Researcher: How does a nanobody grip a surface where charged glutamates sit beside prolines and a tyrosine? Burying a carboxylate costs it its water, while the rings offer little to hydrogen-bond with. That is the problem on this rhodanese-related sulfurtransferase from Desulfurobacteriaceae.

The target sequence is: MSIEILIENLKEAIKADKEKPLYGNVDLHRARELIKELGAFVLDVRPPEHVERENAEEIGIPGAVYIPYPELPENLDRLPKPKNHPILVGCKTGKLANRVAGFLEAMGYVNVYVLDGDIDNLIECHRAHTEG

The starting nanobody is: QVQLAESGGGLVQAGGSLRLSCAASGRPLSDYSMGWFRQAPGKERDFVAGISRSGEYTYYADSVKGRFTITRDNYKNTLYLQMDSLKPEDTAVYYCKGRRPSTGPTRSYSVWGQGTLVTVSS

A model of the two together, with the target as the first chain:
């Protein structure tokens, strides 16, 4: 990736931030709307030691992918091809997910969101809904 | 599809060591991210250790860091867990798990071994 492309990617991401309150950090309610209404791609980036039961891919959240944060460079081919596809990144607290969101934006993704809080809350909601 | 078979469990005194093995058959172990989990009586299954598909990244639960070592031997198609300085709280059934990440139309799936019992006496 050339520096010129990187500059353009950052300009587009910052421009997109004007349409995203809190720079795309969303609570659980908004995260569920992004998934249900817009088909957001869910990216669980927790290291395995932070996954208490199942990761988002294992529980079967539609369109969810689990890539432990250190393994992200080896798994870029698993990201959505369209750069405007909405992506919801989640981890334990949102801190690591915000770092990943920055990486995705540098790669040209412009609709990146971060779940504020523990992605296990999203997983628990999905499990409770599918179980009953 | 891959089949996983754990071995090496048994009774050991506190402070002792055991090495668990997880033999894979049906597919190359190099296709999988691998991990060890354990389940004590009345408890949920807990993460113990993990190793990435490439083998470059290893992960450990805080309770086992510095005492347990996960390794893989792709030539022997076998995953290992070296457990040193064992404590009574390490008593559990240990399971190996393999996960193949999705690539295009191929879905990610997980496979579990049958488990091997480790008992650590005081």
């Amino acid at each position: 990736m050339s520096i010129e492309i990187l500059i353009e990617n950052l300009k587009e991401a910052i421009k997109a931030d004007k349409e995203k309150p809190l720079y795309g950090n969303v609570d659980l309610h908004r995260a569920r709307e992004l998934i249900k209404e817009l088909g957001a791609f869910v990216l669980d980036v927790r290291p395995p030691e932070h996954v208490e039961r199942e990761n988002a891919e294992e529980i079967g959240i539609p369109g969810a992918v689990y890539i432990p944060y250190p393994e992200l460079p080896e798994n870029l081919d698993r990201l959505p091809k369209p750069k405007n596809h909405p992506i919801l990144v989640g981890c334990k607290t949102g801190k690591l997910a915000n770092r990943v969101a920055g990486f995705l934006e540098a790669m040209g993704y412009v609709n990146v969101y971060v779940l504020d809080g523990d992605i296990d809350n999203l997983i628990e909601c999905h499990r409770a809904h599918t179980e009953g | 599809q891959v089949q996983l078979a754990e071995s090496g469990g048994g009774l050991v005194q506190a402070g002792g060591s055991l090495r668990l093995s997880c033999a894979a058959s049906g597919r190359p172990l190099s296709d999988y991210s691998m991990g060890w989990f354990r389940q004590a009586p009345g408890k949920e299954r807990d993460f113990v250790a993990g190793i990435s598909r490439s083998g470059e990244y290893t992960y450990y639960a805080d309770s086992v860091k510095g005492r347990f070592t996960i390794t893989r031997d792709n030539y022997k198609n076998t995953l290992y867990l070296q457990m040193d300085s064992l404590k009574p709280e390490d008593t559990a059934v240990y399971y190996c798990k393999g996960r193949r990440p999705s690539t295009g139309p191929t879905r990610s799936y997980s496979v579990w071994g049958q488990g091997t019992l480790v008992t650590v006496s005081s």

Modeller: Every structure and every verdict on binding here is a computed prediction, not a measurement. Numbering runs sequentially along each chain, not by an antibody scheme. Each mutant is built on, and compared with, the best design so far, the incumbent.

Researcher: What does S54G/Y59P do in CDR2?

Modeller: The binder's Ser54 hydrogen-bonds to target Glu74, while its Tyr59 lies against target Pro48 and Pro70 and hydrogen-bonds to Glu71. The mutant comes out far behind in the prediction, with no reliable binding arrangement. Both hydroxyls are gone and proline may distort the backbone, but the swaps cannot be judged separately.

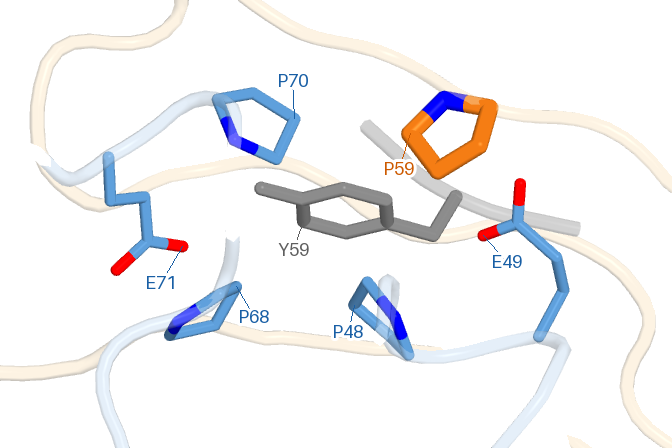
Y59P with target Pro48, Pro70 and Glu71, showing the old side chain in gray, the new one in orange and target residues in blue. The close-ups each come from a single predicted structure, whose polar contacts are dashed; only those that persist from model to model count as bonds in the text.

Researcher: And R99Y in CDR3?

Modeller: The binder's Arg99 forms a salt bridge with target Glu57 and touches Tyr66, but also sits near the target's positive Arg78. The predicted effect is positive, and this becomes the incumbent. Tyr99 rests against target Asn55, Glu58 and Tyr66. Removing the repulsion and adding packing probably outweigh the lost salt bridge.

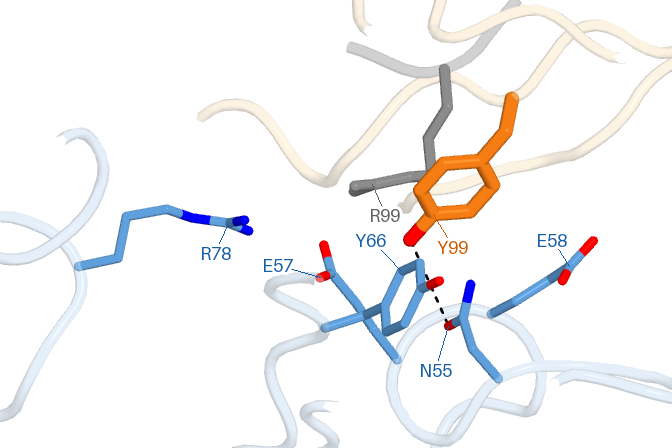
R99Y with target Asn55, Glu57, Glu58, Tyr66 and Arg78.

Researcher: What about Y57R in CDR2?

Modeller: The binder's Tyr57 covers target Pro70, Glu71 and Glu74, hydrogen-bonding to the last. The swap is predicted to be harmless but no gain, so Tyr57 stays. Arginine still touches Pro70 and Glu71, hydrogen-bonds to the Pro70 backbone and forms a salt bridge with Glu74. Either long side chain with a polar tip seems able to do the job.

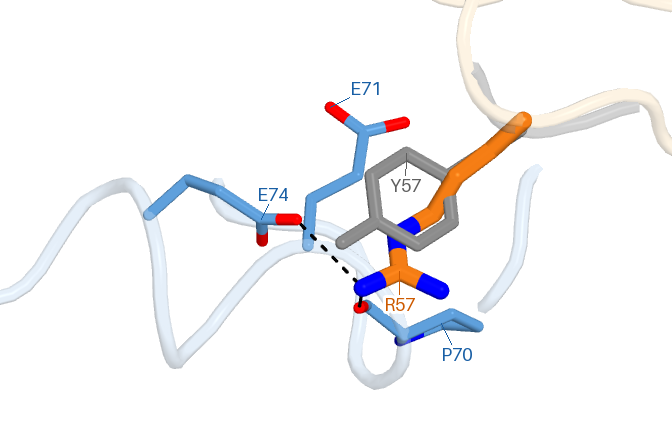
Y57R with target Pro70, Glu71 and Glu74.

Researcher: How does Y99L compare?

Modeller: The binder's Tyr99 has its ring against target Asn55, Glu58 and Tyr66. The predicted effect is about neutral, and the incumbent keeps tyrosine. Leucine touches only Glu58, so the ring's wider contact appears dispensable. That suggests the earlier gain owes more to removing arginine than to adding an aromatic.

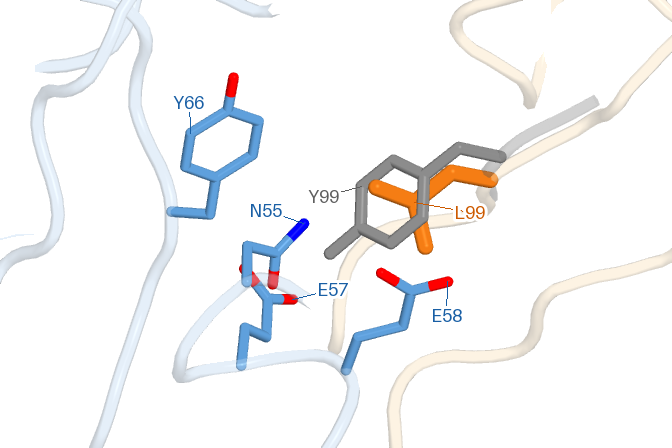
Y99L with target Asn55, Glu57, Glu58 and Tyr66.

Researcher: What happens with E56K?

Modeller: The binder's Glu56, in CDR2, sits close to target Glu74, negative against negative. This mutant comes out ahead in the prediction and takes over as incumbent. Lys56 forms a salt bridge with Glu74, so the likely reason is that repulsion turns into attraction. Over in CDR3, Ser102 also gains a hydrogen bond to target Arg78.

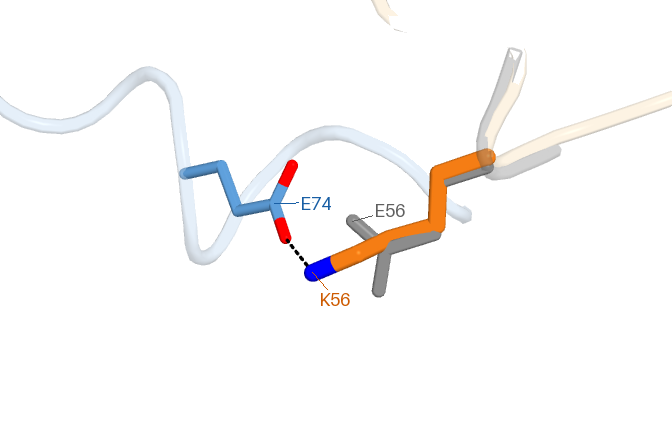
E56K with target Glu74.

Researcher: And Y59R?

Modeller: The binder's Tyr59 still spans target Pro48 and Pro70 and hydrogen-bonds to Glu71. Arginine here is predicted to be very harmful, and the complex has no dependable pose. Although it could in principle pair with Glu71, it probably cannot replace an aromatic face against the proline rings. Tyr59 stays.

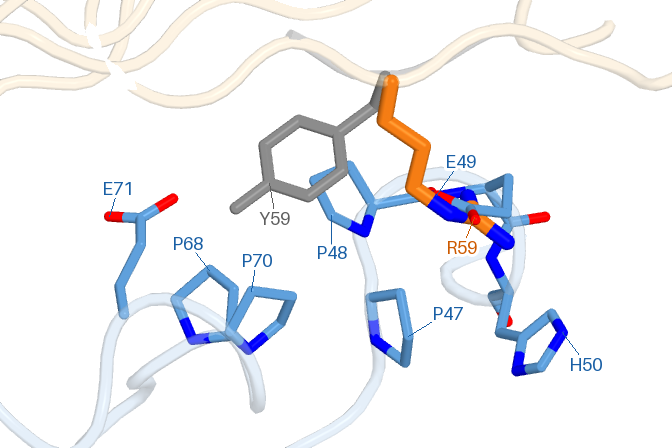
Y59R, laid onto the earlier design's pose, with target Pro48, Glu49, Pro70 and Glu71.

Researcher: What does K56V/S108T give?

Modeller: The binder's Lys56 pairs with target Glu74, and Ser108 in CDR3 rests against target Glu57. The predicted effect is negative, so neither swap is kept. Val56 makes no lasting contact, while Thr108 still touches Glu57 and adds a hydrogen bond to it. Binder Tyr57 gains a hydrogen bond to the backbone of target Pro70, and binder Ser102 loses its bond to Arg78. The missing salt bridge is a plausible cause, but it is not isolated.

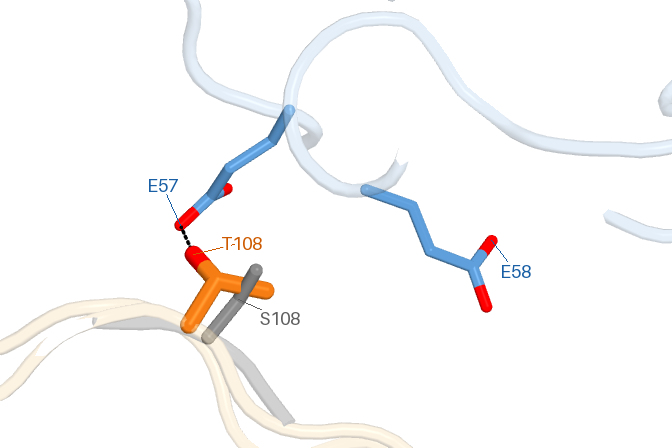
S108T with target Glu57 and Glu58.

Researcher: What about R100E/S102I, both in CDR3?

Modeller: The binder's Arg100 has no steady partner on the target. Its Ser102 hydrogen-bonds to target Arg78 and Glu57, engaging the latter through the backbone as well. In the prediction the pair falls far behind, and no trustworthy pose emerges. Losing the hydroxyl could matter, as could adding negative charge near an acidic surface. This mutant alone cannot separate them.

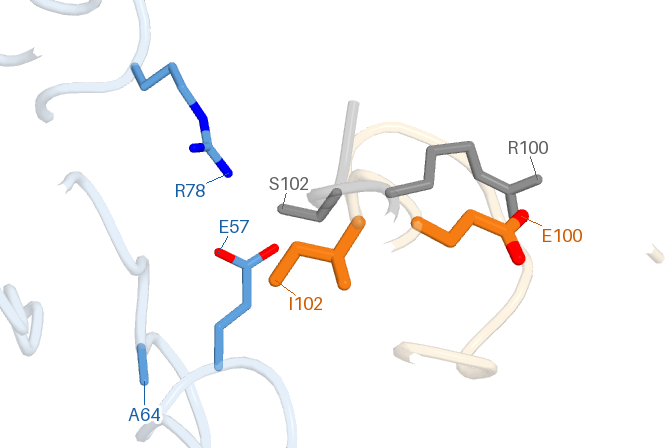
R100E/S102I, laid onto the earlier design's pose, with target Glu57, Ala64 and Arg78.

Researcher: And K97I?

Modeller: The binder's Lys97, at the base of CDR3, forms a salt bridge with target Glu58. The predicted effect is strongly negative, with no settled placement on the target. Isoleucine offers the carboxylate neither charge nor a side-chain hydrogen bond, which suggests this pairing is an anchor. Lys97 stays.

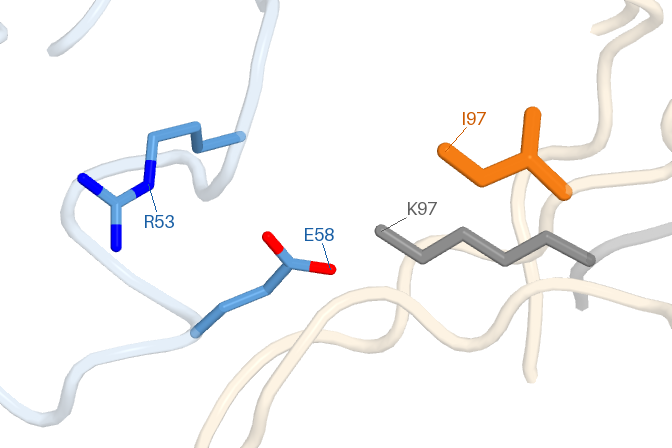
K97I with target Arg53 and Glu58.

Researcher: What does S102I do by itself?

Modeller: The binder's Ser102 has those same hydrogen bonds to target Glu57 and Arg78. The swap is predicted to be harmful and is dropped. Ile102 keeps the backbone bond and leans on Glu57, but the other hydrogen bonds go, and nonpolar contact seems a poor substitute. The setback is smaller than with R100E/S102I, so R100E probably adds harm in that pair.

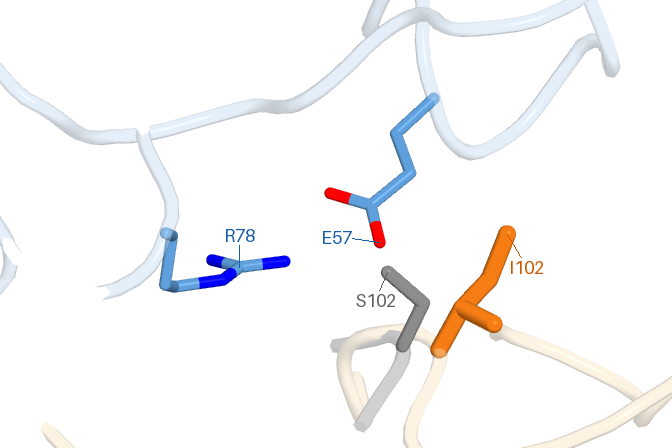
S102I with target Glu57 and Arg78.

Researcher: How about L29F/P105T?

Modeller: Neither the binder's Leu29 in CDR1 nor its Pro105 in CDR3 touches the target consistently. The pair is predicted to be helpful, and both swaps enter the incumbent. The new residues make no steady contact either, but binder Tyr99 gains a hydrogen bond to target Asn55, and binder Ser102 now nestles against Glu57. The loops may settle differently, though direct contacts do not explain the gain and neither swap can take the credit alone.

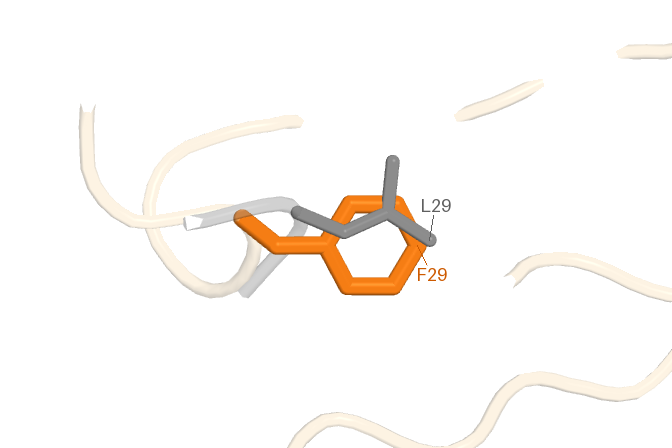
L29F, with no target residue close enough to be drawn.

Researcher: What is the effect of Y99K?

Modeller: The binder's Tyr99 now hydrogen-bonds to target Asn55 and Glu57 and lies against Asn55 and Glu58. Lysine comes out far behind in the prediction, so tyrosine remains. Lys99 only touches Glu58 and forms no salt bridge. Leucine has that same contact without a penalty in the earlier background, so charge is the likelier problem. That fits arginine's showing too, and target Arg78 may be what disfavors both.

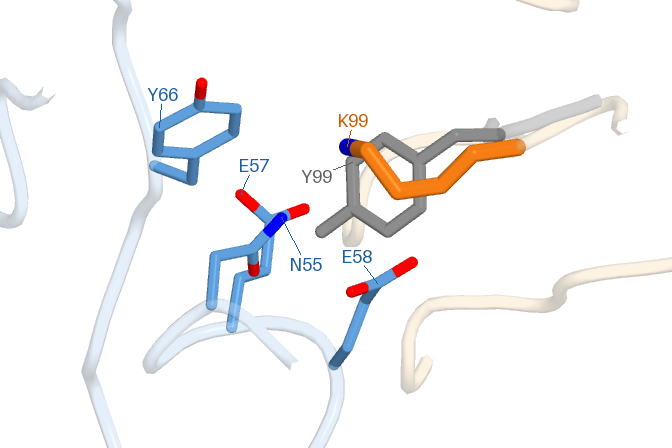
Y99K with target Asn55, Glu57, Glu58 and Tyr66.

Researcher: And K97R/S108T?

Modeller: The binder's Lys97 pairs with target Glu58, and Ser108 sits against target Glu57. Together the swaps have a large negative predicted effect, and neither is kept. Arg97 retains the salt bridge and Thr108 the contact with Glu57. Elsewhere, binder Tyr99 gains contact with target Tyr66, but Ser102 stops packing against Glu57 and Ser110 loses its hydrogen bond to Glu58. Extra bulk may shift CDR3, though which swap is responsible is unresolved.

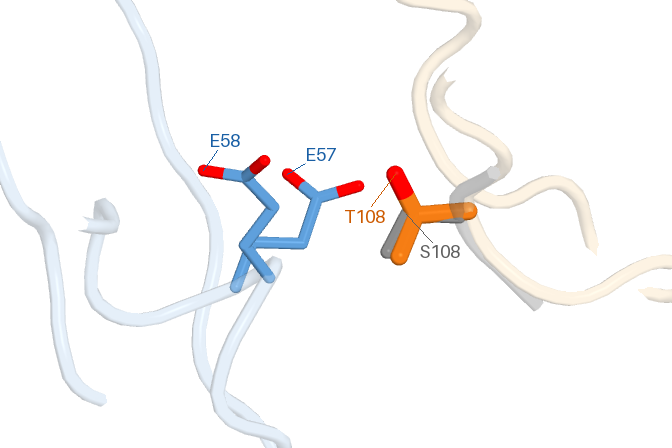
S108T with target Glu57 and Glu58.

Researcher: What does S110H do?

Modeller: The binder's Ser110, in CDR3, both hydrogen-bonds to target Glu58 and fits against it. The mutant comes out behind in the prediction, leaving the incumbent unchanged. His110 keeps a hydrogen bond but loses the packing, while binder Tyr99 picks up contact with target Tyr66. The ring probably fits less snugly than a small hydroxyl.

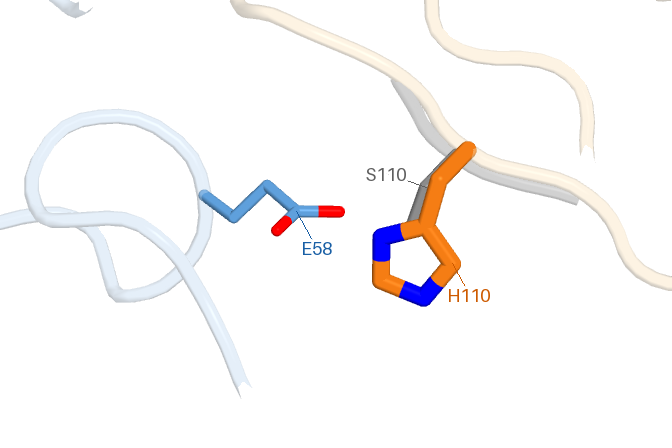
S110H with target Glu58.

Researcher: What about S102I on the present incumbent?

Modeller: Here the binder's Ser102 packs against target Glu57 and hydrogen-bonds to it through both backbone and side chain. In this background the swap is predicted to be very harmful, and serine stays. Ile102 has no stable contact, and binder Tyr99 loses its hydrogen bond to target Asn55. The penalty is larger than before, perhaps because the loop now fits too closely to accommodate a branched side chain.

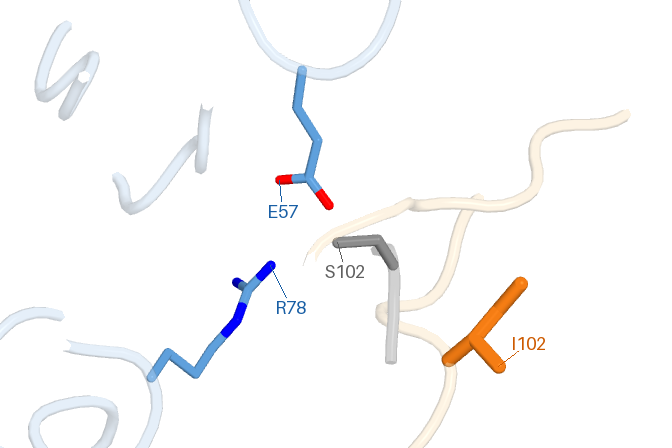
S102I with target Glu57 and Arg78.

Researcher: And S108L?

Modeller: The binder's Ser108 rests against target Glu57. Leucine puts the mutant far behind in the prediction and is not kept. Leu108 makes no lasting contact, binder Tyr99 loses its bond to target Asn55, and binder Ser102 no longer packs against Glu57. A bulky nonpolar group beside that carboxylate probably displaces the loop.

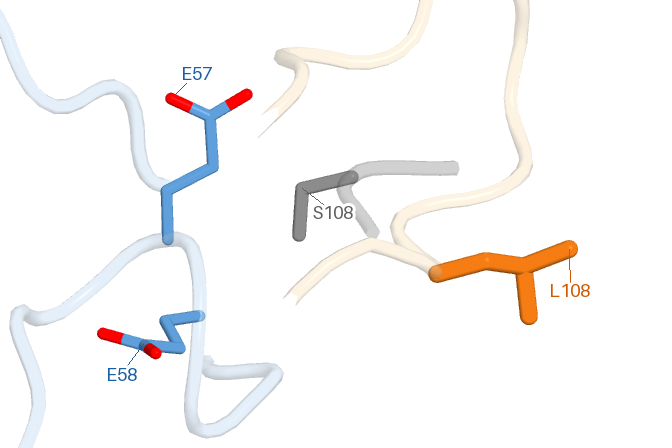
S108L with target Glu57 and Glu58.

Researcher: Which design is best overall?

Modeller: The one carrying L29F/E56K/R99Y/P105T. It comes out far ahead of the start in the prediction, with a confidently modelled interface.

Its sequence is: QVQLAESGGGLVQAGGSLRLSCAASGRPFSDYSMGWFRQAPGKERDFVAGISRSGKYTYYADSVKGRFTITRDNYKNTLYLQMDSLKPEDTAVYYCKGYRPSTGTTRSYSVWGQGTLVTVSS

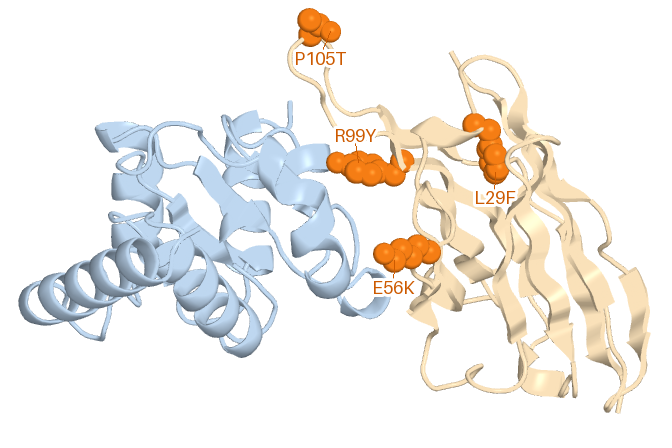
The final complex, with the target in pale blue, the binder in pale orange and the side chains that differ from the start as orange spheres.

Researcher: So what does this target want from a binder?

Modeller: Around target Pro48, Pro70, Glu71 and Glu74, the predictions favor tyrosine at binder position 59, tyrosine or arginine at 57, and lysine at 56 to meet Glu74. Framework Phe47 also lies against target Pro48 and Glu49, though no swap tests it.

Around target Asn55, Glu57 and Glu58, they favor lysine at binder position 97, an uncharged residue such as tyrosine or leucine at 99, and small, polar serines at 102, 108 and 110. The binder's Phe29 and Thr105 are favored as a pair, apparently indirectly.

They disfavor an acid facing target Glu74, bulky replacements for those serines, and the loss of binder Tyr59 or Lys97. Positive charge is predicted to help where it meets a suitable carboxylate, but is best avoided at binder positions 59 and 99, however acidic the surroundings look.